# Replacements in a nanobody against a *Bythopirellula* protein

The target is the carboxypeptidase regulatory-like domain-containing protein from *Bythopirellula*.

Target sequence: MVAAILTASCGGCGSSDRSVVTGHVIRADGSPLALARVIAVSSDGDKTAYASTDTDGSYEITLGSEARGIPPGTYSVYLIEDRGVEEGKMKRTIAKKYTDPNTSGLSIDVVAGESKVFDITTDPP

Starting nanobody, numbered sequentially rather than by an antibody scheme: QVQLVESGGGLVQAGGSLRLSCAASGFIFSRNQMYWYRQAPGKEREWVAAIDPSGDLAEYADSVKGRFTISRDNAKNTVYLQMNSLKPEDTAVYYCYVILPDEYWGQGTQVTVSA

The predicted pose of the binder on its target:
Amino acid sequence: MVAAILTASCGGCGSSDRSVVTGHVIRADGSPLALARVIAVSSDGDKTAYASTDTDGSYEITLGSEARGIPPGTYSVYLIEDRGVEEGKMKRTIAKKYTDPNTSGLSIDVVAGESKVFDITTDPP
Amino acid sequence: QVQLVESGGGLVQAGGSLRLSCAASGFIFSRNQMYWYRQAPGKEREWVAAIDPSGDLAEYADSVKGRFTISRDNAKNTVYLQMNSLKPEDTAVYYCYVILPDEYWGQGTQVTVSA
Repeated sequence: MVAAILTASCGGCGSSDRSVVTGHVIRADGSPLALARVIAVSSDGDKTAYASTDTDGSYEITLGSEARGIPPGTYSVYLIEDRGVEEGKMKRTIAKKYTDPNTSGLSIDVVAGESKVFDITTDPP
Repeated sequence: QVQLVESGGGLVQAGGSLRLSCAASGFIFSRNQMYWYRQAPGKEREWVAAIDPSGDLAEYADSVKGRFTISRDNAKNTVYLQMNSLKPEDTAVYYCYVILPDEYWGQGTQVTVSA
């Protein structure tokens, strides 16, 4: 039995039950929400997945490992504008409700083996 | 294991230049925003610069804008800070930083700018 497992001893193998979640975050005026984080918290609270948004607002959520994708489950999503400015001096460019998973109104149902595109259009502040 | 290793610090005269590097490993570098912070003796750590995953968009603290340039090479998992027109007040330990679920800091590299 041990010999059959040697080919699977490499790290990062067996991620087929995870699903890649991507999307874009766009403001109501059509501008992309860059320099921000998309945060997904599993419904049982066990997992927090993260993404940074790119220049065009695109993102891909991970658990911070080298492996792609996140496990199946329901996730509450919230957004943090992280433009690197000093705390307390940054003016919000999206509605406050998006900053808290309990008020954002954003959720993702992740199903094993199914890539998901989750596009977000934000309300103004 | 997430690792951030800074290099390129040193002693330089005012008006001079230095280029810092931060080698990153243990996470998907090309999908994450990266940051530089610094801490001068007796002061709180302060943000210096941030760069988005592609490297196309950057932000700077007012005190360094126009003199410092953050960049990244996603093929080498490395973020850089080009520091020009250095002043004695730029003297600090410079830290590379990323936030995933948790915060990760490099060990820091000392920059000393003499008058």

All structures and binding changes described here are computational predictions, not experimental observations.

## Step 1: I99D

With I99D in CDR3, the variant ranks far lower than the starting design, which remains the incumbent. The binder's Ile99 rests against Arg37 on a target strand. Aspartate might seem a natural partner for arginine, but the variant cannot be placed reliably on the target. The position probably needs nonpolar surface against the arginine's long side chain.

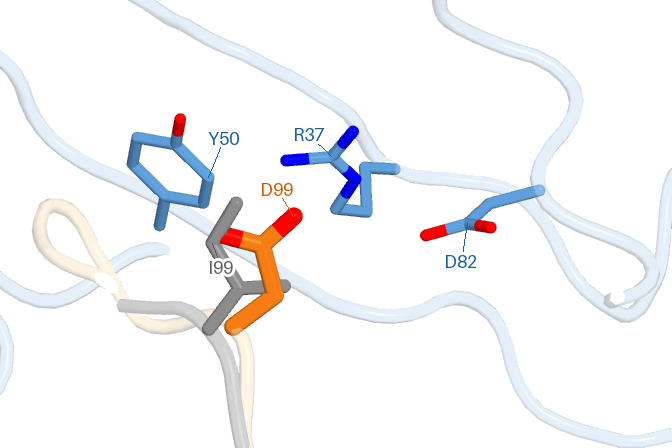
I99D overlaid on the earlier pose, with the old side chain gray, the new one orange and target Arg37, Tyr50 and Asp82 blue. Here and below, any dashes link polar atoms that lie close in one sampled model; a bond that most other predictions lack is treated as absent in the text.

## Step 2: F27K and E59D

Pairing F27K in CDR1 with E59D in CDR2 makes the modelled interface deteriorate sharply. In the incumbent, Phe27 grazes target Gly64 and Glu66, while Glu59 lies against target Leu35. One replacement trades a ring for a charge and the other shortens an acid's reach. No dependable complex emerges, and either could be responsible.

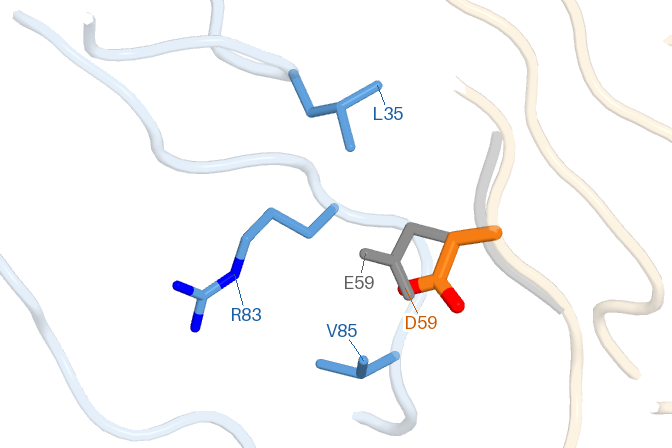
E59D overlaid on the earlier pose, beside target Leu35, Arg83 and Val85.

## Step 3: G26S and S54T

The variant carrying G26S in CDR1 and S54T in CDR2 is predicted to bind far more weakly. Binder Gly26 only brushes the target, whereas Ser54 hydrogen-bonds to target Asp54 and Thr55. Losing glycine may restrict the backbone, or threonine's extra methyl may disturb those bonds, but the variant's placement is too uncertain to tell.

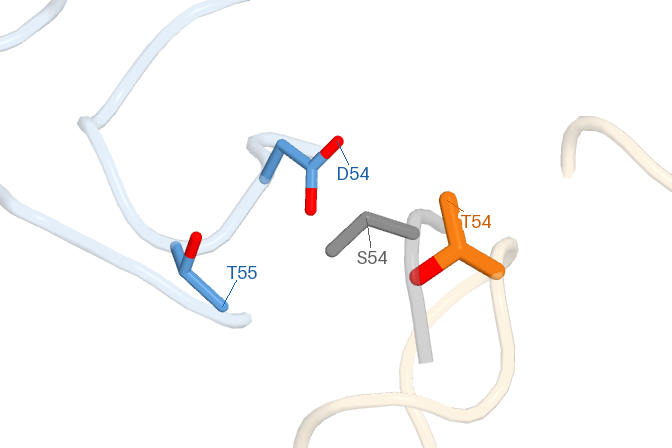
S54T with target Asp54 and Thr55.

## Step 4: I99L

I99L in CDR3 leaves the ranking essentially unchanged, so isoleucine stays. Leucine preserves the packing against target Arg37 and adds a backbone hydrogen bond to it, without evident benefit. Together with step 1, this suggests that hydrophobic character matters more here than the exact branching.

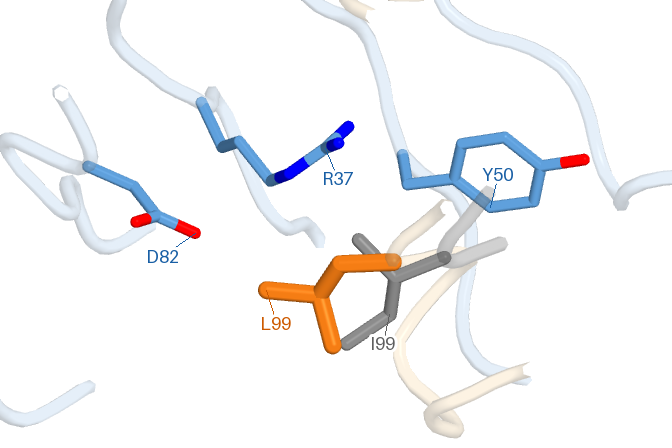
I99L among target Arg37, Tyr50 and Asp82.

## Step 5: R31K and D52T

When R31K in CDR1 accompanies D52T in CDR2, the modelled interface improves, and this variant becomes the incumbent. Binder Lys31 keeps the salt bridge to target Glu60 without arginine's close approach to the positive target Arg68. Binder Asp52 also sits near a like charge, target Asp54. Neutral Thr52 instead hydrogen-bonds to that residue, still bonds to target Thr55, and packs against target Leu35 and Asp54.

Relief of repulsion plausibly outweighs the losses elsewhere, which include a hydrogen bond from binder Tyr35 to target Asp82. Neither replacement can be credited alone.

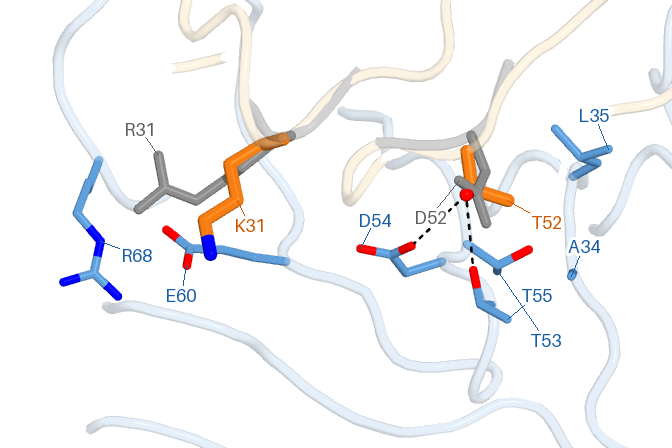
D52T and R31K with target Leu35, Asp54, Thr55, Glu60 and Arg68.

## Step 6: Y35F

Y35F in CDR1 ranks higher and is carried forward. The binder's tyrosine hydrogen-bonds to the backbone of target Asp82, while phenylalanine, lacking the hydroxyl, simply packs against that residue. Binder Gln33 gains a hydrogen bond to Asp82, binder Ala50 meets target Leu35, and binder Leu57 forms a backbone hydrogen bond with target Thr55. Burying a hydroxyl costs interactions with water, and removing this one may also let its neighbours settle better.

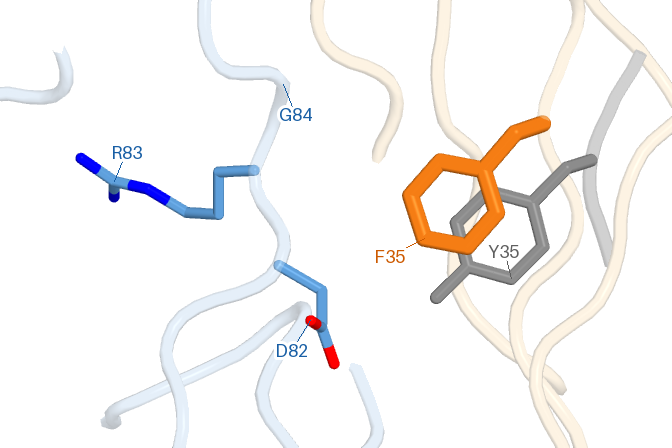
Y35F beside target Asp82, Arg83 and Gly84.

## Step 7: L57R

With L57R in CDR2, the nanobody is predicted to bind more weakly, so leucine is retained. Arginine still touches target Thr55 and reaches target Ala34, but lacks leucine's backbone hydrogen bond to Thr55. Binder Thr52 also loses its bond to target Asp54, and binder Ala50 leaves target Leu35. Accommodating the long, charged side chain appears to unsettle the loop.

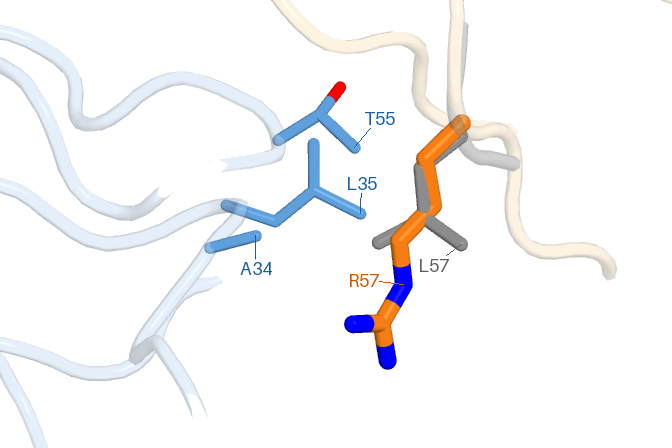
L57R near target Ala34, Leu35 and Thr55.

## Step 8: S54F

S54F in CDR2 ranks lower than the incumbent. Phenylalanine keeps the backbone hydrogen bond to target Asp54 but cannot reproduce serine's side-chain bonds to Asp54 and Thr55. Binder Thr52 and Leu57 each lose a hydrogen bond too, and binder Asp56, though gaining one to Thr55, approaches the like charge of Asp54. Serine's small hydroxyl group seems to support a wider polar network.

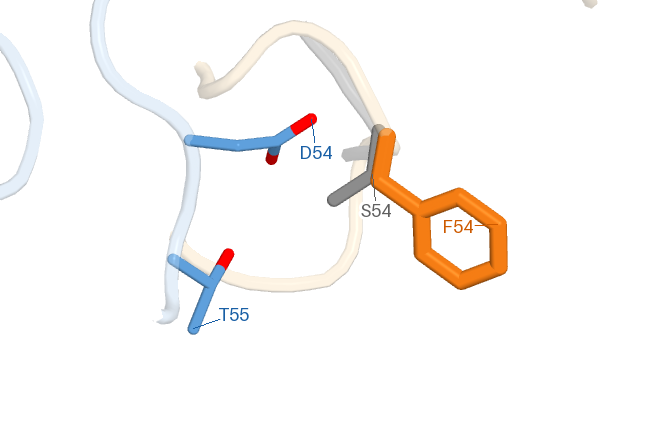
S54F next to target Asp54 and Thr55.

## Step 9: A50Q and P53N

Two CDR2 replacements, A50Q and P53N, together rank level with the incumbent and are not adopted. Binder Gln50 keeps alanine's contact with target Leu35, reaches target Arg83, and hydrogen-bonds to the target backbone at Asp82 and Gly84. Binder Asn53 packs against target Ser52 and Asp54 as proline does, adding a bond to the Ser52 backbone. The cost of dehydrating and ordering flexible polar groups may cancel these gains.

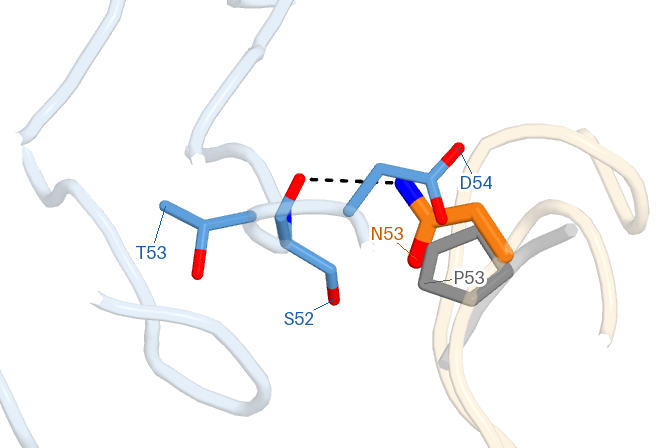
P53N alongside target Ser52, Thr53 and Asp54.

## Step 10: F35L

Predicted binding holds steady with F35L in CDR1, and the incumbent keeps phenylalanine. The ring packs against target Asp82, whereas leucine only skims Asp82 and neighbouring Arg83. The gain in step 6 therefore probably reflects removal of the hydroxyl more than any need for aromatic packing.

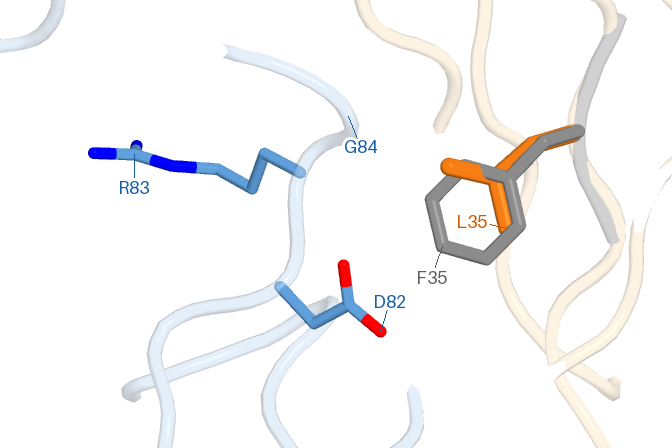
F35L with target Asp82, Arg83 and Gly84.

## Step 11: N32L and I51M

Under N32L in CDR1 and I51M in CDR2, the modelled interface deteriorates. Binder Leu32 turns asparagine's marginal contact with target Tyr50 into packing, while position 51 hardly meets target Leu35 with either side chain. Elsewhere, binder Leu57 loses its backbone bond to target Thr55, and binder Glu59 stops packing against target Arg83. These indirect losses may explain the result, but cannot be assigned to one replacement.

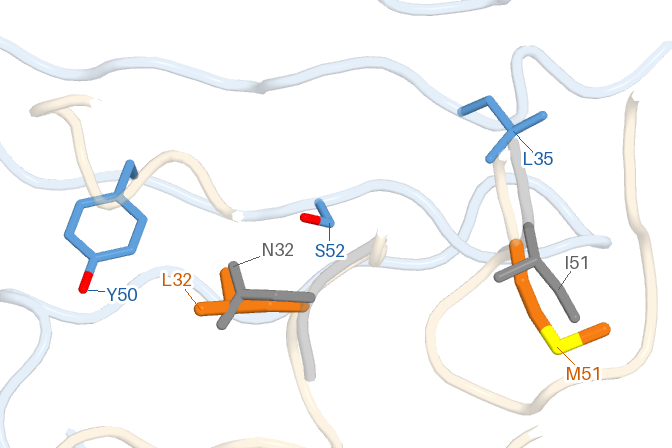
N32L and I51M with target Leu35, Tyr50 and Ser52.

## Step 12: L100N

L100N in CDR3 is predicted to bind more weakly. Like leucine, asparagine lies against target Tyr50, and it adds both backbone and side-chain hydrogen bonds to it. The contacts alone do not explain the decline, though a nonpolar side chain may suit the aromatic ring better.

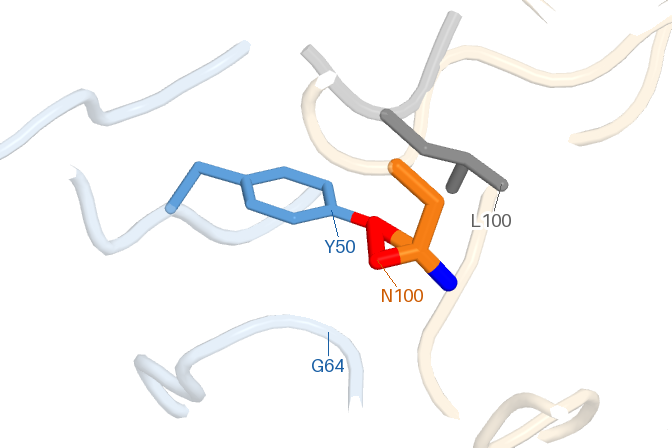
L100N beside target Tyr50 and Gly64.

## Step 13: L100W

At the same position, L100W ranks lower than the incumbent. Tryptophan maintains leucine's contact with target Tyr50 and extends to Gly64 and Ser65 in a target loop. No lost contact accounts for this outcome; perhaps the large, rigid ring fits less comfortably.

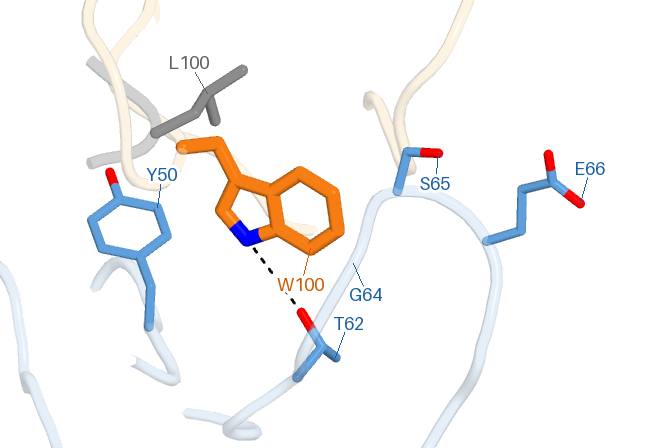
L100W among target Tyr50, Gly64 and Ser65.

## Step 14: I28T and Q33N

Combining I28T and Q33N in CDR1 makes no appreciable difference to the ranking, and neither is kept. Binder Thr28 gives up most of isoleucine's contact with target Ser65 and Glu66. Binder Asn33 retains glutamine's contacts with target Leu35 and Ser52, but exchanges a hydrogen bond to target Asp82 for one to the backbone of target Ala36. Both changes may be tolerated, or their effects may offset each other.

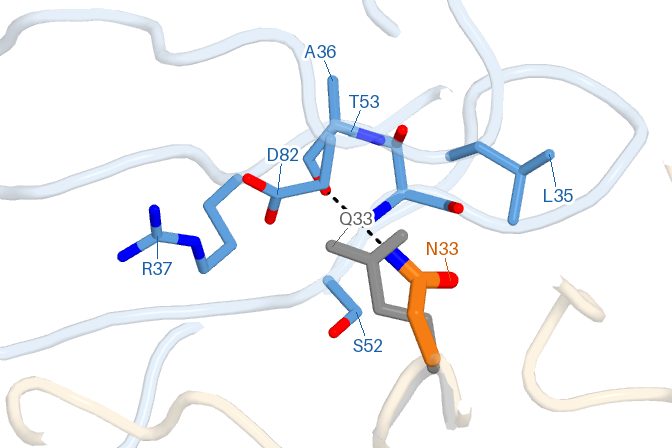
Q33N with target Leu35, Ala36, Ser52 and Asp82.

## Step 15: T52Y

T52Y in CDR2 causes the modelled interface to deteriorate severely. The incumbent's compact Thr52 fits against target Leu35 and Asp54 while hydrogen-bonding to Asp54 and Thr55. Tyrosine also carries a hydroxyl, but at the far end of a ring that probably cannot fit here. The variant yields no trustworthy binding arrangement.

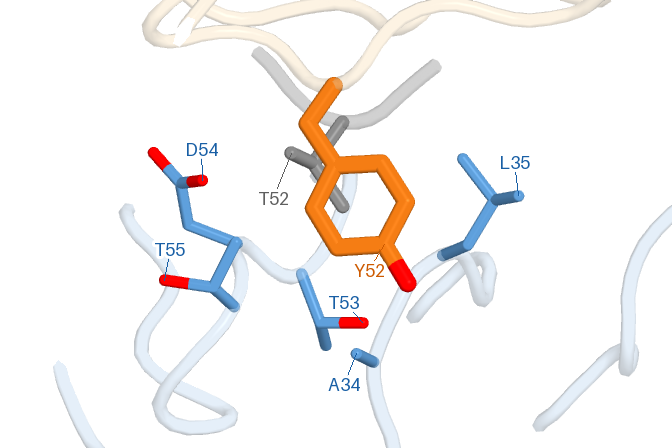
T52Y near target Leu35, Asp54 and Thr55.

## Step 16: L100E

With L100E in CDR3, the design ranks lower, and leucine stays. Glutamate leaves target Tyr50 to lie against target Ser65 and hydrogen-bond to its backbone, while binder Pro53 loses its packing against target Ser52. The new polar contact seems a poor exchange for covering the tyrosine ring.

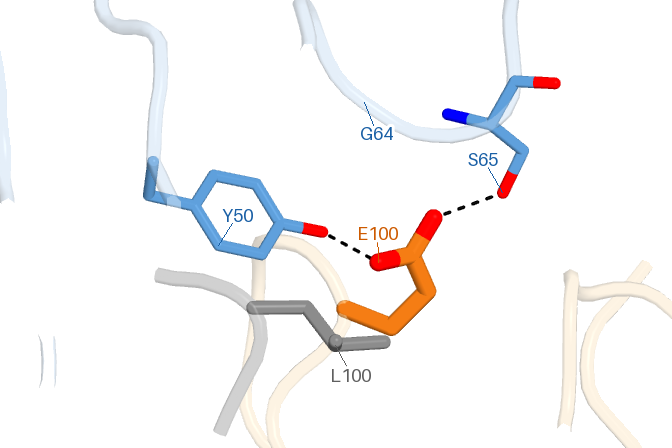
L100E with target Tyr50, Gly64 and Ser65.

## The resulting design

The best design overall comes from step 6 and carries R31K, Y35F and D52T. It ranks far higher than the starting nanobody, and its interface is predicted with confidence.

Final sequence: QVQLVESGGGLVQAGGSLRLSCAASGFIFSKNQMFWYRQAPGKEREWVAAITPSGDLAEYADSVKGRFTISRDNAKNTVYLQMNSLKPEDTAVYYCYVILPDEYWGQGTQVTVSA

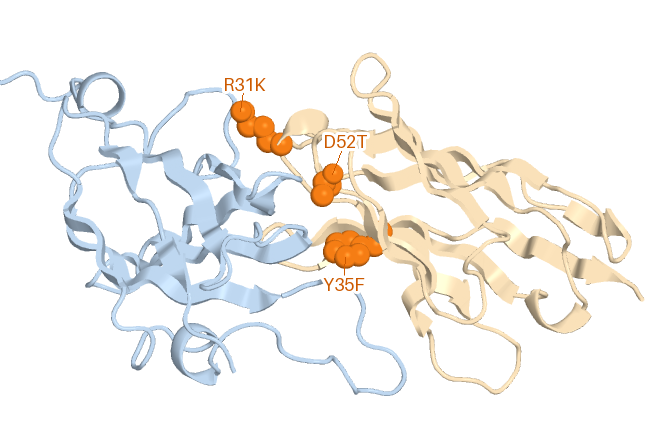
The whole final complex, with the target pale blue, the binder pale orange and the R31K, Y35F and D52T side chains as orange spheres.

## What this target wants from a binder

Opposite target Asp54 and Thr55, the predictions favor small, neutral hydrogen-bonding residues: binder Thr52 and Ser54, supported by Leu57. Against target Arg37 and Tyr50, they favor medium-sized aliphatic side chains, namely isoleucine or leucine at binder position 99 and leucine at 100. Near target Asp82, binder position 35 does best with nonpolar phenylalanine or leucine, while an amide at 33 contacts target Leu35 and Ser52. Salt bridges from binder Lys31 to target Glu60 and from binder Glu59 to target Arg83 complete the modelled interface, although no step isolates their value.

On the binder, the predictions argue against aromatic bulk at 52, 54 or 100, acids at 99 or 100, asparagine at 100, arginine at 57, and probably like charges facing the target's own. Extra contacts alone do not ensure tighter predicted binding, especially when they come at the expense of the existing CDR2 hydrogen bonds.